The target is a DUF721 domain-containing protein from Thermodesulfobacterium, and the sequence used may represent a single domain of it. The site is a largely hydrophobic surface formed by helices and loops near the N-terminus, and the binder is a 115-residue nanobody. The structures and binding effects described here all come from computation, and none has been measured.

Target sequence: MFSFKEILKELNLPPEVKKSIIALELAQKNWEKVIHPDFFKKTKPYSFNHGTLVIEVPNHYYLQILSSQALEILERLESFAPSDLKPLFKNLKFIINPSLEKET

Starting nanobody sequence: QVQLQESGGGLVQAGGSLRLSCAVSGITVSDSYMYWYRQAPGKQRELVAIILKSGMNWYADSAKGRFTISRDNTKNTVYLQMDNLKPEDTAVYYCNAQRGGVQYWGQGTQVTVSS

A model of the two together, with the target as the first chain:
């Protein structure tokens, strides 16, 4: 398991690209700890740009529920961020992907 | 000793699809950060997609929703599936691997999207 030190130090990429890679890896690796157990299996982090994590949800019900939990989700995400990069997760955005309703 | 060889480029109409392949020898793709870059004439080379060692994918904004990076560890090959192609996707596409702080490049494959 390679550390974020490797990404930050060894990859010759623009800083925002490095942040996006780190943010997505942190979110994916810790998804079960970030999203309430009833909902994490059908949701996933989709993209990260300039502090905003975009999350895929299967339908409007999930969108409403997770939106109501947005501050808690951001706090949990930020707890995993390296101190050098804080604040890393500033905002959430939700998009609907109906294919997530069937776990394929 | 490390070689990356791209294939699958060509001429395609807008809205069409292509699948690029990067056959790798000398290093293991699952132990490496694998990248696709592209460079259009007169423009800077830009990063398109990454597949991390963990298998997680990253995409530039220009590629999200249309391109899919993947790998086949048994063939030691990385792919870029490109759907709904646009003329602005016209470029030479390069495969790149990074392992242990060292970068390796392929020779590139031309993708041309006609309107």
């Amino acid at each position: 398991m390679f550390s974020f030190k490797e990404i930050l130090k060894e990859l010759n990429l623009p800083p925002e690209v490095k942040k996006s890679i780190i943010a997505l890896e942190l979110a994916q690796k810790n998804w079960e700890k970030v999203i309430h157990p009833d909902f994490f299996k059908k949701t996933k982090p989709y993209s990260f740009n300039h502090g905003t994590l975009v999350i895929e949800v299967p339908n409007h019900y999930y969108l409403q529920i997770l939106s109501s939990q947005a501050l808690e989700i951001l706090e949990r995400l930020e707890s995993f961020a390296p101190s050098d990069l804080k604040p890393l997760f500033k905002n959430l955005k939700f998009i609907i992907n109906p294919s997530l309703e069937k776990e394929t | 000793q490390v070689q990356l060889q791209e294939s699958g480029g060509g001429l395609v109409q807008a809205g069409g699809s292509l699948r690029l392949s990067c056959a790798v020898s000398g290093i293991t793709v699952s132990d490496s950060y694998m990248y696709w870059y592209r460079q259009a004439p007169g423009k800077q080379r830009e990063l398109v997609a990454i597949i991390l060692k963990s298998g997680m994918n990253w995409y530039a904004d220009s590629a999200k929703g249309r391109f899919t990076i993947s790998r086949d560890n048994t063939k030691n090959t990385v792919y870029l599936q490109m759907d709904n192609l646009k003329p602005e996707d016209t470029a030479v596409y390069y495969c790149n691997a990074q392992r242990g702080g060292v970068q390796y490049w392929g020779q590139g494959t031309q993708v041309t999207v006609s309107s």

Residues are numbered sequentially along each chain, without an antibody numbering scheme. In the starting model, CDR1 residues Tyr33 and Tyr35 rest on target loop residues Leu11 and Leu13, respectively. CDR2 covers a target helix, with Ile50 and Leu52 on Ile21, Met56 on Leu24 and Glu25, and Trp58 across Val17, Ser20 and Ile21, where it also hydrogen-bonds to Ser20. Binder Lys53 touches target Phe2, framework Lys64 touches target Ser47, and Gln98 of CDR3 hydrogen-bonds to the backbone of target Glu10. Each mutant carries edits to the nanobody and is made from, and compared with, the best design so far, called the incumbent.

The first mutant combines Tyr35→His, Leu52→Ile and Gln98→Ile, and its predicted affinity is lower than that of the starting design. The original side chains meet target Leu13, Ile21 and the Glu10 backbone, respectively, but the mutant cannot be placed reliably, so its contacts are unknown. Histidine may be too polar a partner for Leu13, and isoleucine cannot make the side-chain hydrogen bond of Gln98.

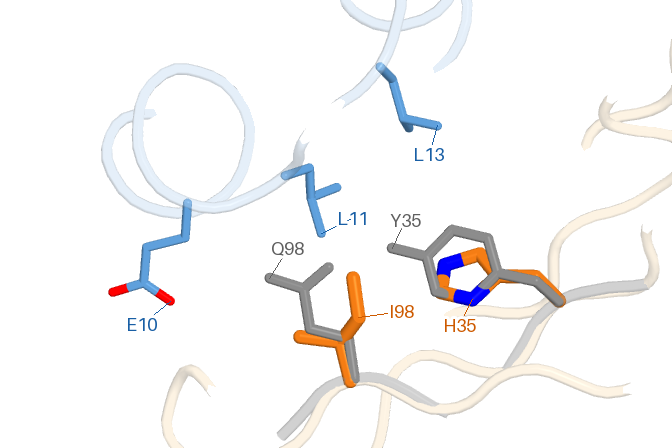
Gln98→Ile and Tyr35→His are overlaid on the earlier pose near target Glu10, Leu11 and Leu13, with old side chains gray, new ones orange and target residues blue. Each close-up shows one of several predicted models, with close polar atoms joined by dashes; the text follows the consensus of the predictions, so the two can differ.

Tyr33→Met with Ser54→Ala and Trp58→Phe scores far below the incumbent. No dependable complex emerges. Ser54 only grazes target Glu25, so the likelier costs are the Tyr33 ring on target Leu11 and the broad Trp58 indole. Phenylalanine offers less surface to the helix and has no NH to donate to target Ser20.

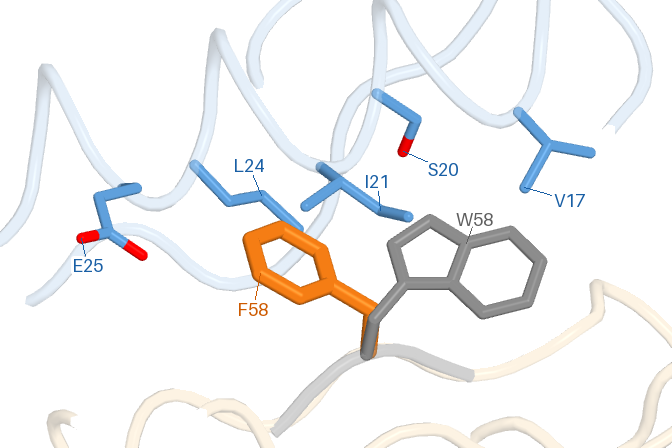
Trp58→Phe is superimposed on the earlier pose beside target Val17, Ser20 and Ile21.

A mutant carrying Tyr33→Trp, Tyr35→Trp and Leu52→Val is inferior by the score. Its binding mode is uncertain. Two bulkier rings may crowd target Leu11 and Leu13, while valine shortens the side chain that reaches target Ile21.

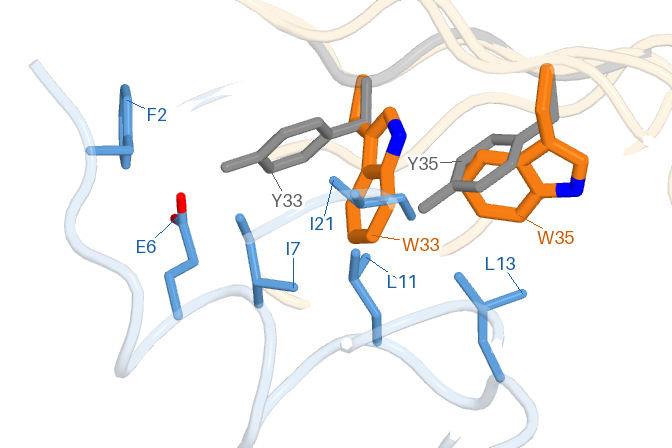
Tyr33→Trp and Tyr35→Trp are laid onto the earlier pose near target Ile7, Leu11 and Leu13.

Pairing Tyr33→Phe with Gly100→Leu is computed to be unfavorable. The first edit removes only a hydroxyl from the ring on target Leu11, whereas the second adds bulk where CDR3 brushes target Glu10. Leucine might clash or restrict the loop, but without a trustworthy model the cause stays open.

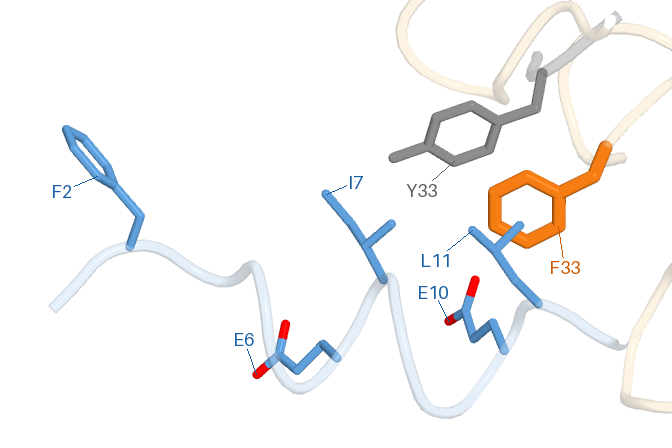
Tyr33→Phe is shown with target Phe2, Glu6, Ile7, Glu10 and Leu11.

With Tyr33→Leu, Leu52→Glu and Met56→Ala, predicted affinity is lower. The mutant finds no settled position on the target. Glutamate would bring a negative charge to target Ile21, not far from the acidic Glu25, and alanine is probably too short to replace the methionine on target Leu24 and Glu25.

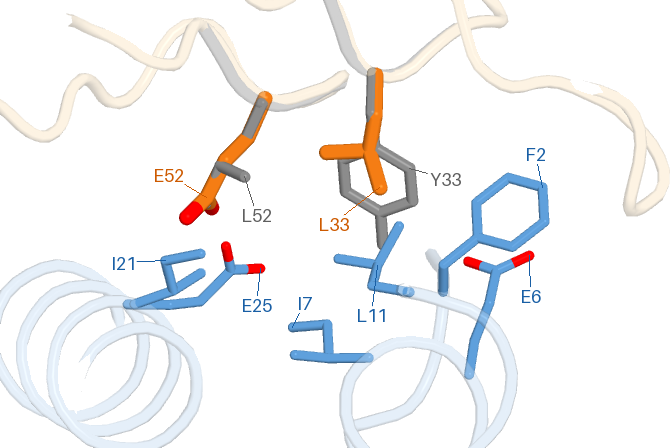
Tyr33→Leu and Leu52→Glu are overlaid on the earlier pose near target Leu11, Ile21 and Glu25.

Tyr35→Phe together with Gly101→Gln scores above the starting design, and this mutant becomes the incumbent. Tyr35 contacts only target Leu13, whereas Phe35 lies against both Leu11 and Leu13. A ring without a hydroxyl plausibly suits this pair of leucines, since it buries no polar group. Position 101 has no persistent target contact before or after, which points to Phe35 without isolating it. In this model, Tyr33 hydrogen-bonds to target Glu10, and Lys53 forms a salt bridge with the same residue.

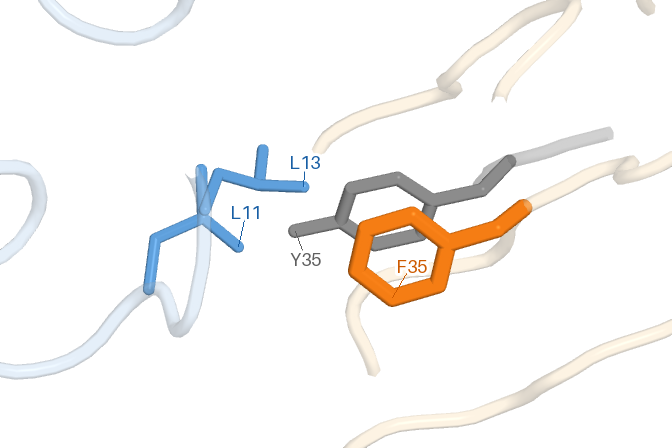
Tyr35→Phe is shown beside target Leu11 and Leu13.

The combination of Phe35→Trp, Ile50→Leu and Met56→Gln is far inferior by the score. The prediction yields no credible arrangement of the two chains. Tryptophan may be too large for the space at target Leu11 and Leu13, and glutamine puts an amide where methionine lies on target Ile21 and Glu25. Ile50 makes only glancing contact with target Leu13 and Ile21.

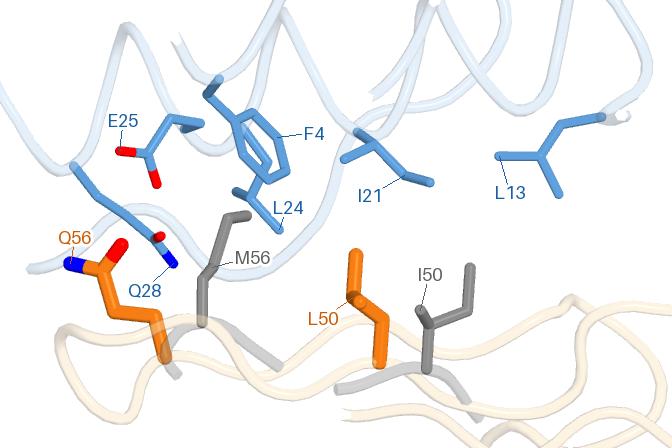
Met56→Gln and Ile50→Leu are shown with target Leu13, Ile21, Leu24 and Glu25.

Tyr33→Phe with Ile50→Gly leaves predicted affinity essentially unchanged, and the incumbent is retained. Phe33 gives up the tyrosine's hydrogen bond and packing at target Glu10, keeps Leu11, and gains Glu6 and Ile7. Gly50 has no lasting contact. Elsewhere, the Lys53 salt bridge moves from target Glu10 to Glu6, Gln98 loses its hydrogen bond, Leu52 settles on target Ile21, and Ser54 hydrogen-bonds to target Glu25. The gains and losses appear to cancel, and neither the hydroxyl nor the Ile50 side chain seems essential in this pose.

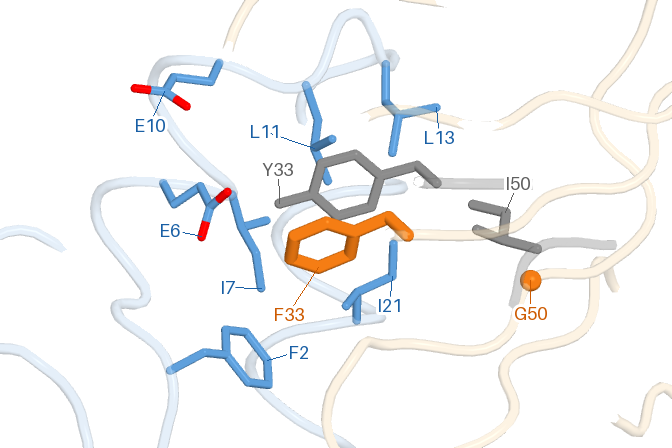
Tyr33→Phe and Ile50→Gly are shown among target Glu6, Ile7, Glu10, Leu11, Leu13 and Ile21.

Introducing Ile50→Leu, Leu52→Arg and Met56→Pro is computed to be strongly unfavorable. No well-defined interface remains to inspect. All three original residues lie at target Ile21, although only Met56 is firmly against it. Arginine would place a long, charged side chain near that nonpolar surface, and proline could distort the CDR2 backbone.

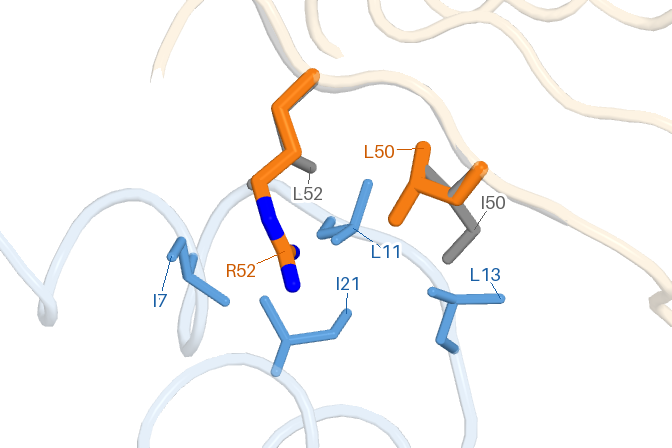
Leu52→Arg and Ile50→Leu are superimposed on the earlier pose near target Leu11, Leu13 and Ile21.

Predicted affinity is much lower for Tyr33→Asp, Lys53→Gly and Trp58→Asn. The mutant's placement is unresolved, but the edits remove the side chains behind the hydrogen bond and salt bridge to target Glu10, and Asp33 could repel that glutamate. Asparagine is also unlikely to cover target Val17 and Ile21 as tryptophan does.

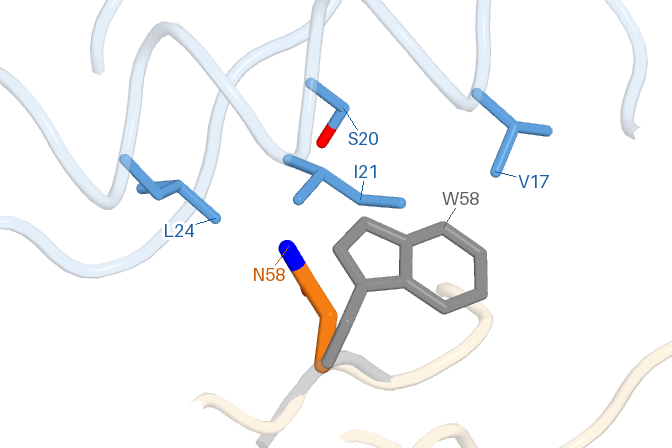
Trp58→Asn is laid onto the earlier pose beside target Val17, Ser20, Ile21 and Leu24.

The aromatic exchanges Tyr33→Phe, Phe35→Trp and Trp58→Phe score well below the incumbent. The complex is not modelled with confidence. Because Phe33 is tolerated alongside Gly50, suspicion falls on the larger ring at target Leu11 and Leu13 and the smaller one at target Val17, Ser20 and Ile21. Keeping a position aromatic is evidently no guarantee of fit.

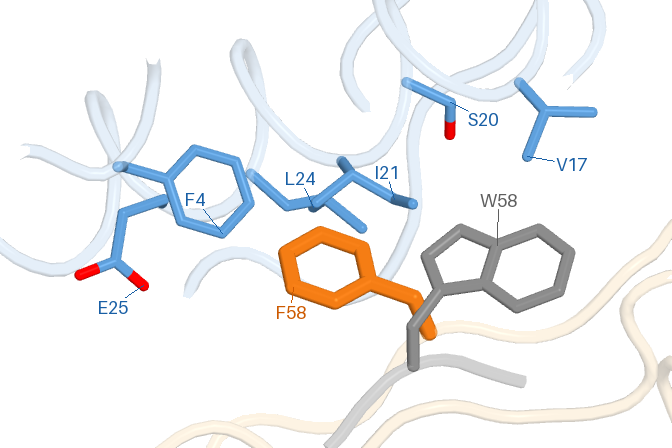
Trp58→Phe is shown with target Val17, Ser20, Ile21 and Leu24.

A mutant with Tyr33→Leu and Met56→Leu is markedly inferior by the score. It has no reliable docked structure. Leu33 cannot hydrogen-bond to target Glu10, and the shorter, branched Leu56 may follow the helix at target Ile21 and Glu25 less well than methionine. Hydrophobicity alone does not seem sufficient.

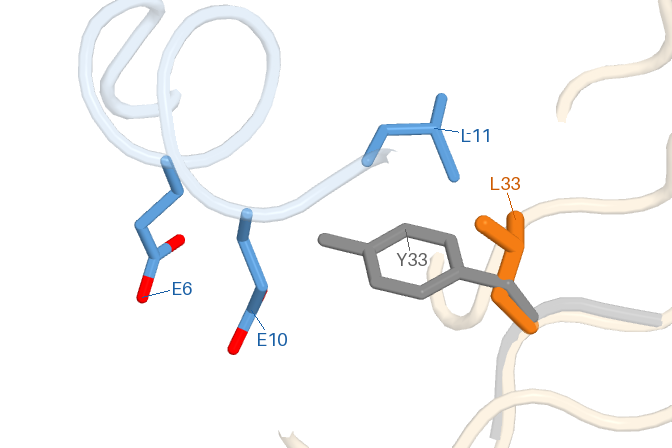
Tyr33→Leu is overlaid on the earlier pose near target Glu6, Glu10 and Leu11.

For Tyr33→Asp with Leu52→Ser, predicted affinity is far lower. Where this mutant would sit is unclear. Aspartate again replaces the hydrogen-bonding partner of target Glu10 with a like charge, and serine shortens a side chain that only skims target Leu11 and Ile21. The former looks the more probable cost.

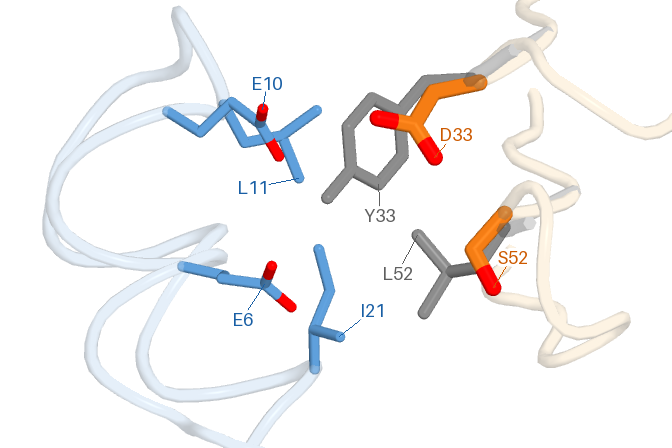
Tyr33→Asp and Leu52→Ser are superimposed on the earlier pose near target Glu10, Leu11 and Ile21.

Leu52→Asn with Met56→Phe is superior by the score, and both edits are carried forward. The nanobody shifts on the target. Asn52 exchanges the leucine's marginal contacts for packing on target Phe4 and a hydrogen bond to Glu25. Phe56 lies across target Phe4, Leu24, Glu25 and Gln28, where methionine reaches Ile21 and Glu25. Ile50 also meets target Phe4, and Tyr33 leaves target Glu10 and Leu11 for Phe4 and Ile7. The gain plausibly comes from enclosing the Phe4 ring, with the Asn52 amide suiting the acidic edge of the patch, although the two edits cannot be separated.

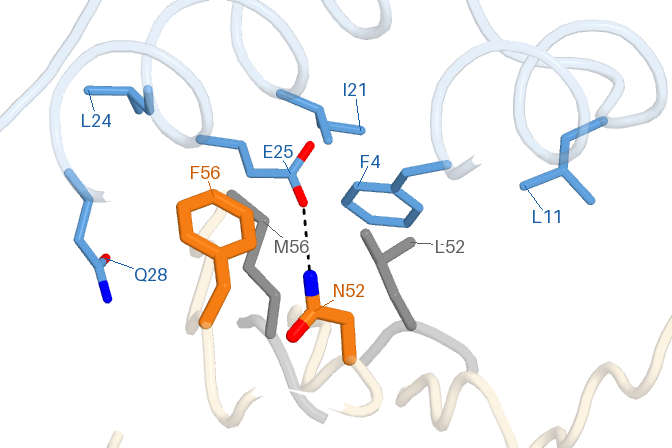
Met56→Phe and Leu52→Asn are shown with target Phe4, Ile21, Leu24, Glu25 and Gln28.

Ile50→Gln with Phe56→His is computed to be highly unfavorable. The mutant adopts no convincing pose. Both edits add polarity around target Phe4, one beside Ile21 and the other beside Leu24. Burying these groups without hydrogen-bonding partners would be costly, which may explain the result.

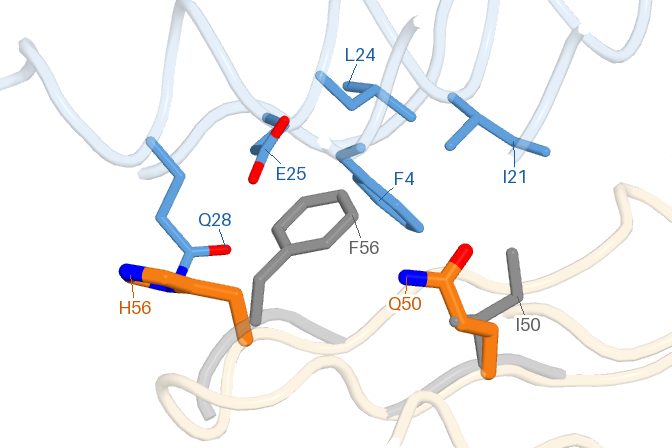
Phe56→His and Ile50→Gln are laid onto the earlier pose near target Phe4, Ile21 and Leu24.

The pair Tyr33→Arg and Phe35→Leu scores far below the incumbent. The new contacts cannot be determined. Arginine would carry a bulky cationic group to target Phe4 and Ile7, and leucine lacks the flat ring that Phe35 presents to target Leu11. Either change could be responsible.

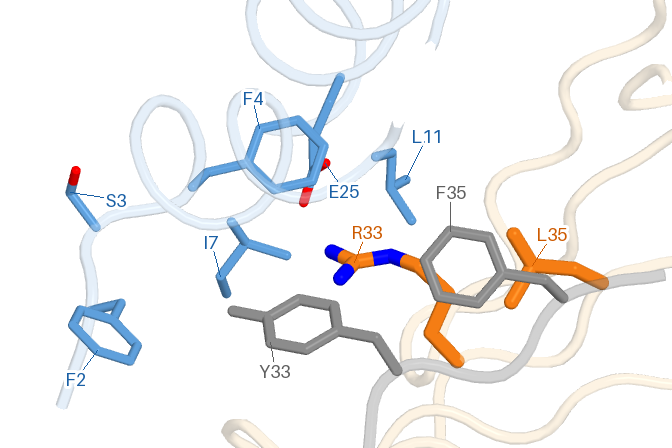
Tyr33→Arg and Phe35→Leu are shown with target Phe4, Ile7 and Leu11.

Predicted affinity is higher with Tyr33→Glu and Gly100→Pro, and this mutant replaces the incumbent. Glu33 keeps the tyrosine's contacts with target Phe4 and Ile7, presumably through its methylene groups. The earlier Asp33 mutants have a shorter side chain and derive from a pose in which this position faces target Glu10. Pro100 rests on target Phe2, which glycine only brushes, and may stiffen CDR3. Gln98 gains contact with target Leu11, while framework Asp61 loses a hydrogen bond to target Asn49. The contacts reveal no particular benefit from the new charge.

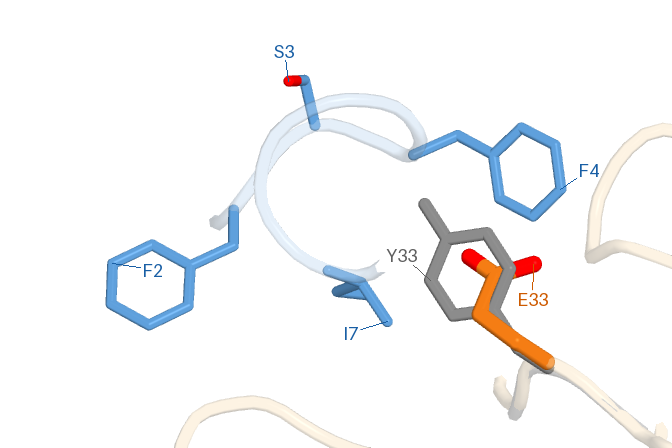
Tyr33→Glu is shown beside target Phe2, Ser3, Phe4 and Ile7.

Combining Asn57→Gln, Gln98→Ile and Pro100→Asn is computed to be favorable, and all three edits are kept. Ile98 contacts target Ile7 and Leu11 just as glutamine does, but its nonpolar side chain is probably the better match. The same edit appears in the first mutant, with different companions and at a stage when Gln98 hydrogen-bonds to the target backbone. Gln57 comes just within reach of target Leu24, Asn100 relinquishes the proline's contact with target Phe2, and Asp61 regains its hydrogen bond to target Asn49. No single edit can be credited.

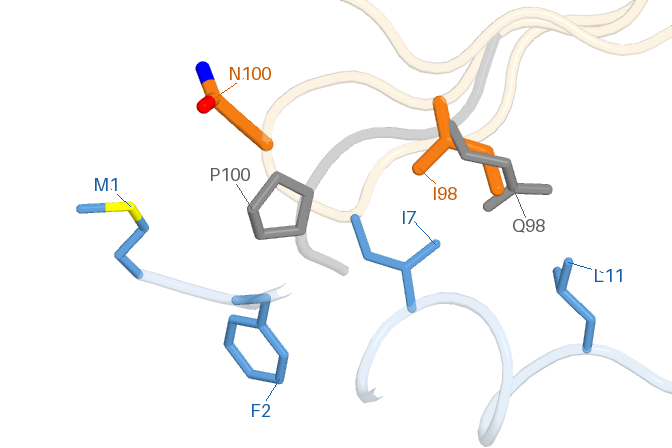
Gln98→Ile and Pro100→Asn are shown with target Met1, Phe2, Ile7 and Leu11.

This mutant is the best design overall. It scores far above the starting nanobody, and its interface is predicted with confidence. It differs from the start by Tyr33→Glu, Tyr35→Phe, Leu52→Asn, Met56→Phe, Asn57→Gln, Gln98→Ile, Gly100→Asn and Gly101→Gln.

Final nanobody sequence: QVQLQESGGGLVQAGGSLRLSCAVSGITVSDSEMFWYRQAPGKQRELVAIINKSGFQWYADSAKGRFTISRDNTKNTVYLQMDNLKPEDTAVYYCNAIRNQVQYWGQGTQVTVSS

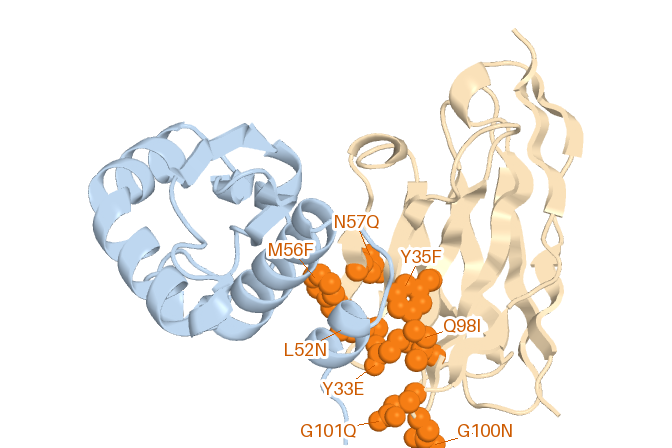
The whole final complex is shown with the target pale blue, the binder pale orange and the side chains that differ from the start as orange spheres.

The predictions favor a binder that surrounds target Phe4 and covers the neighboring aliphatic surface, although every mutant carries several edits and each preference is therefore an inference. In CDR2, they favor phenylalanine at 56 against target Phe4, Leu24 and Glu25, asparagine at 52 against Phe4, and isoleucine at 50 against Phe4 and Ile21. Tryptophan at 58 spans target Val17, Ser20 and Ile21 and hydrogen-bonds to Ser20. Phenylalanine at 35 and isoleucine at 98 suit target Leu11, with the latter also reaching Ile7. Position 33 accepts tyrosine or glutamate when it faces target Phe4 and Ile7. At the margins, binder Gln101 meets target Phe2, Leu47 meets target Leu13, and Asp61 and Lys64 hydrogen-bond to target Asn49 and the Tyr46 backbone, respectively.

The predictions disfavor combinations that shrink Trp58, put tryptophan, histidine or leucine at 35, place a charge at 52, or use polar, small or branched side chains at 56. They also argue against aspartate at 33 while it faces target Glu10. Close nonpolar packing appears to matter more than preserving the polar contacts to Glu10, which the best-scoring design does without.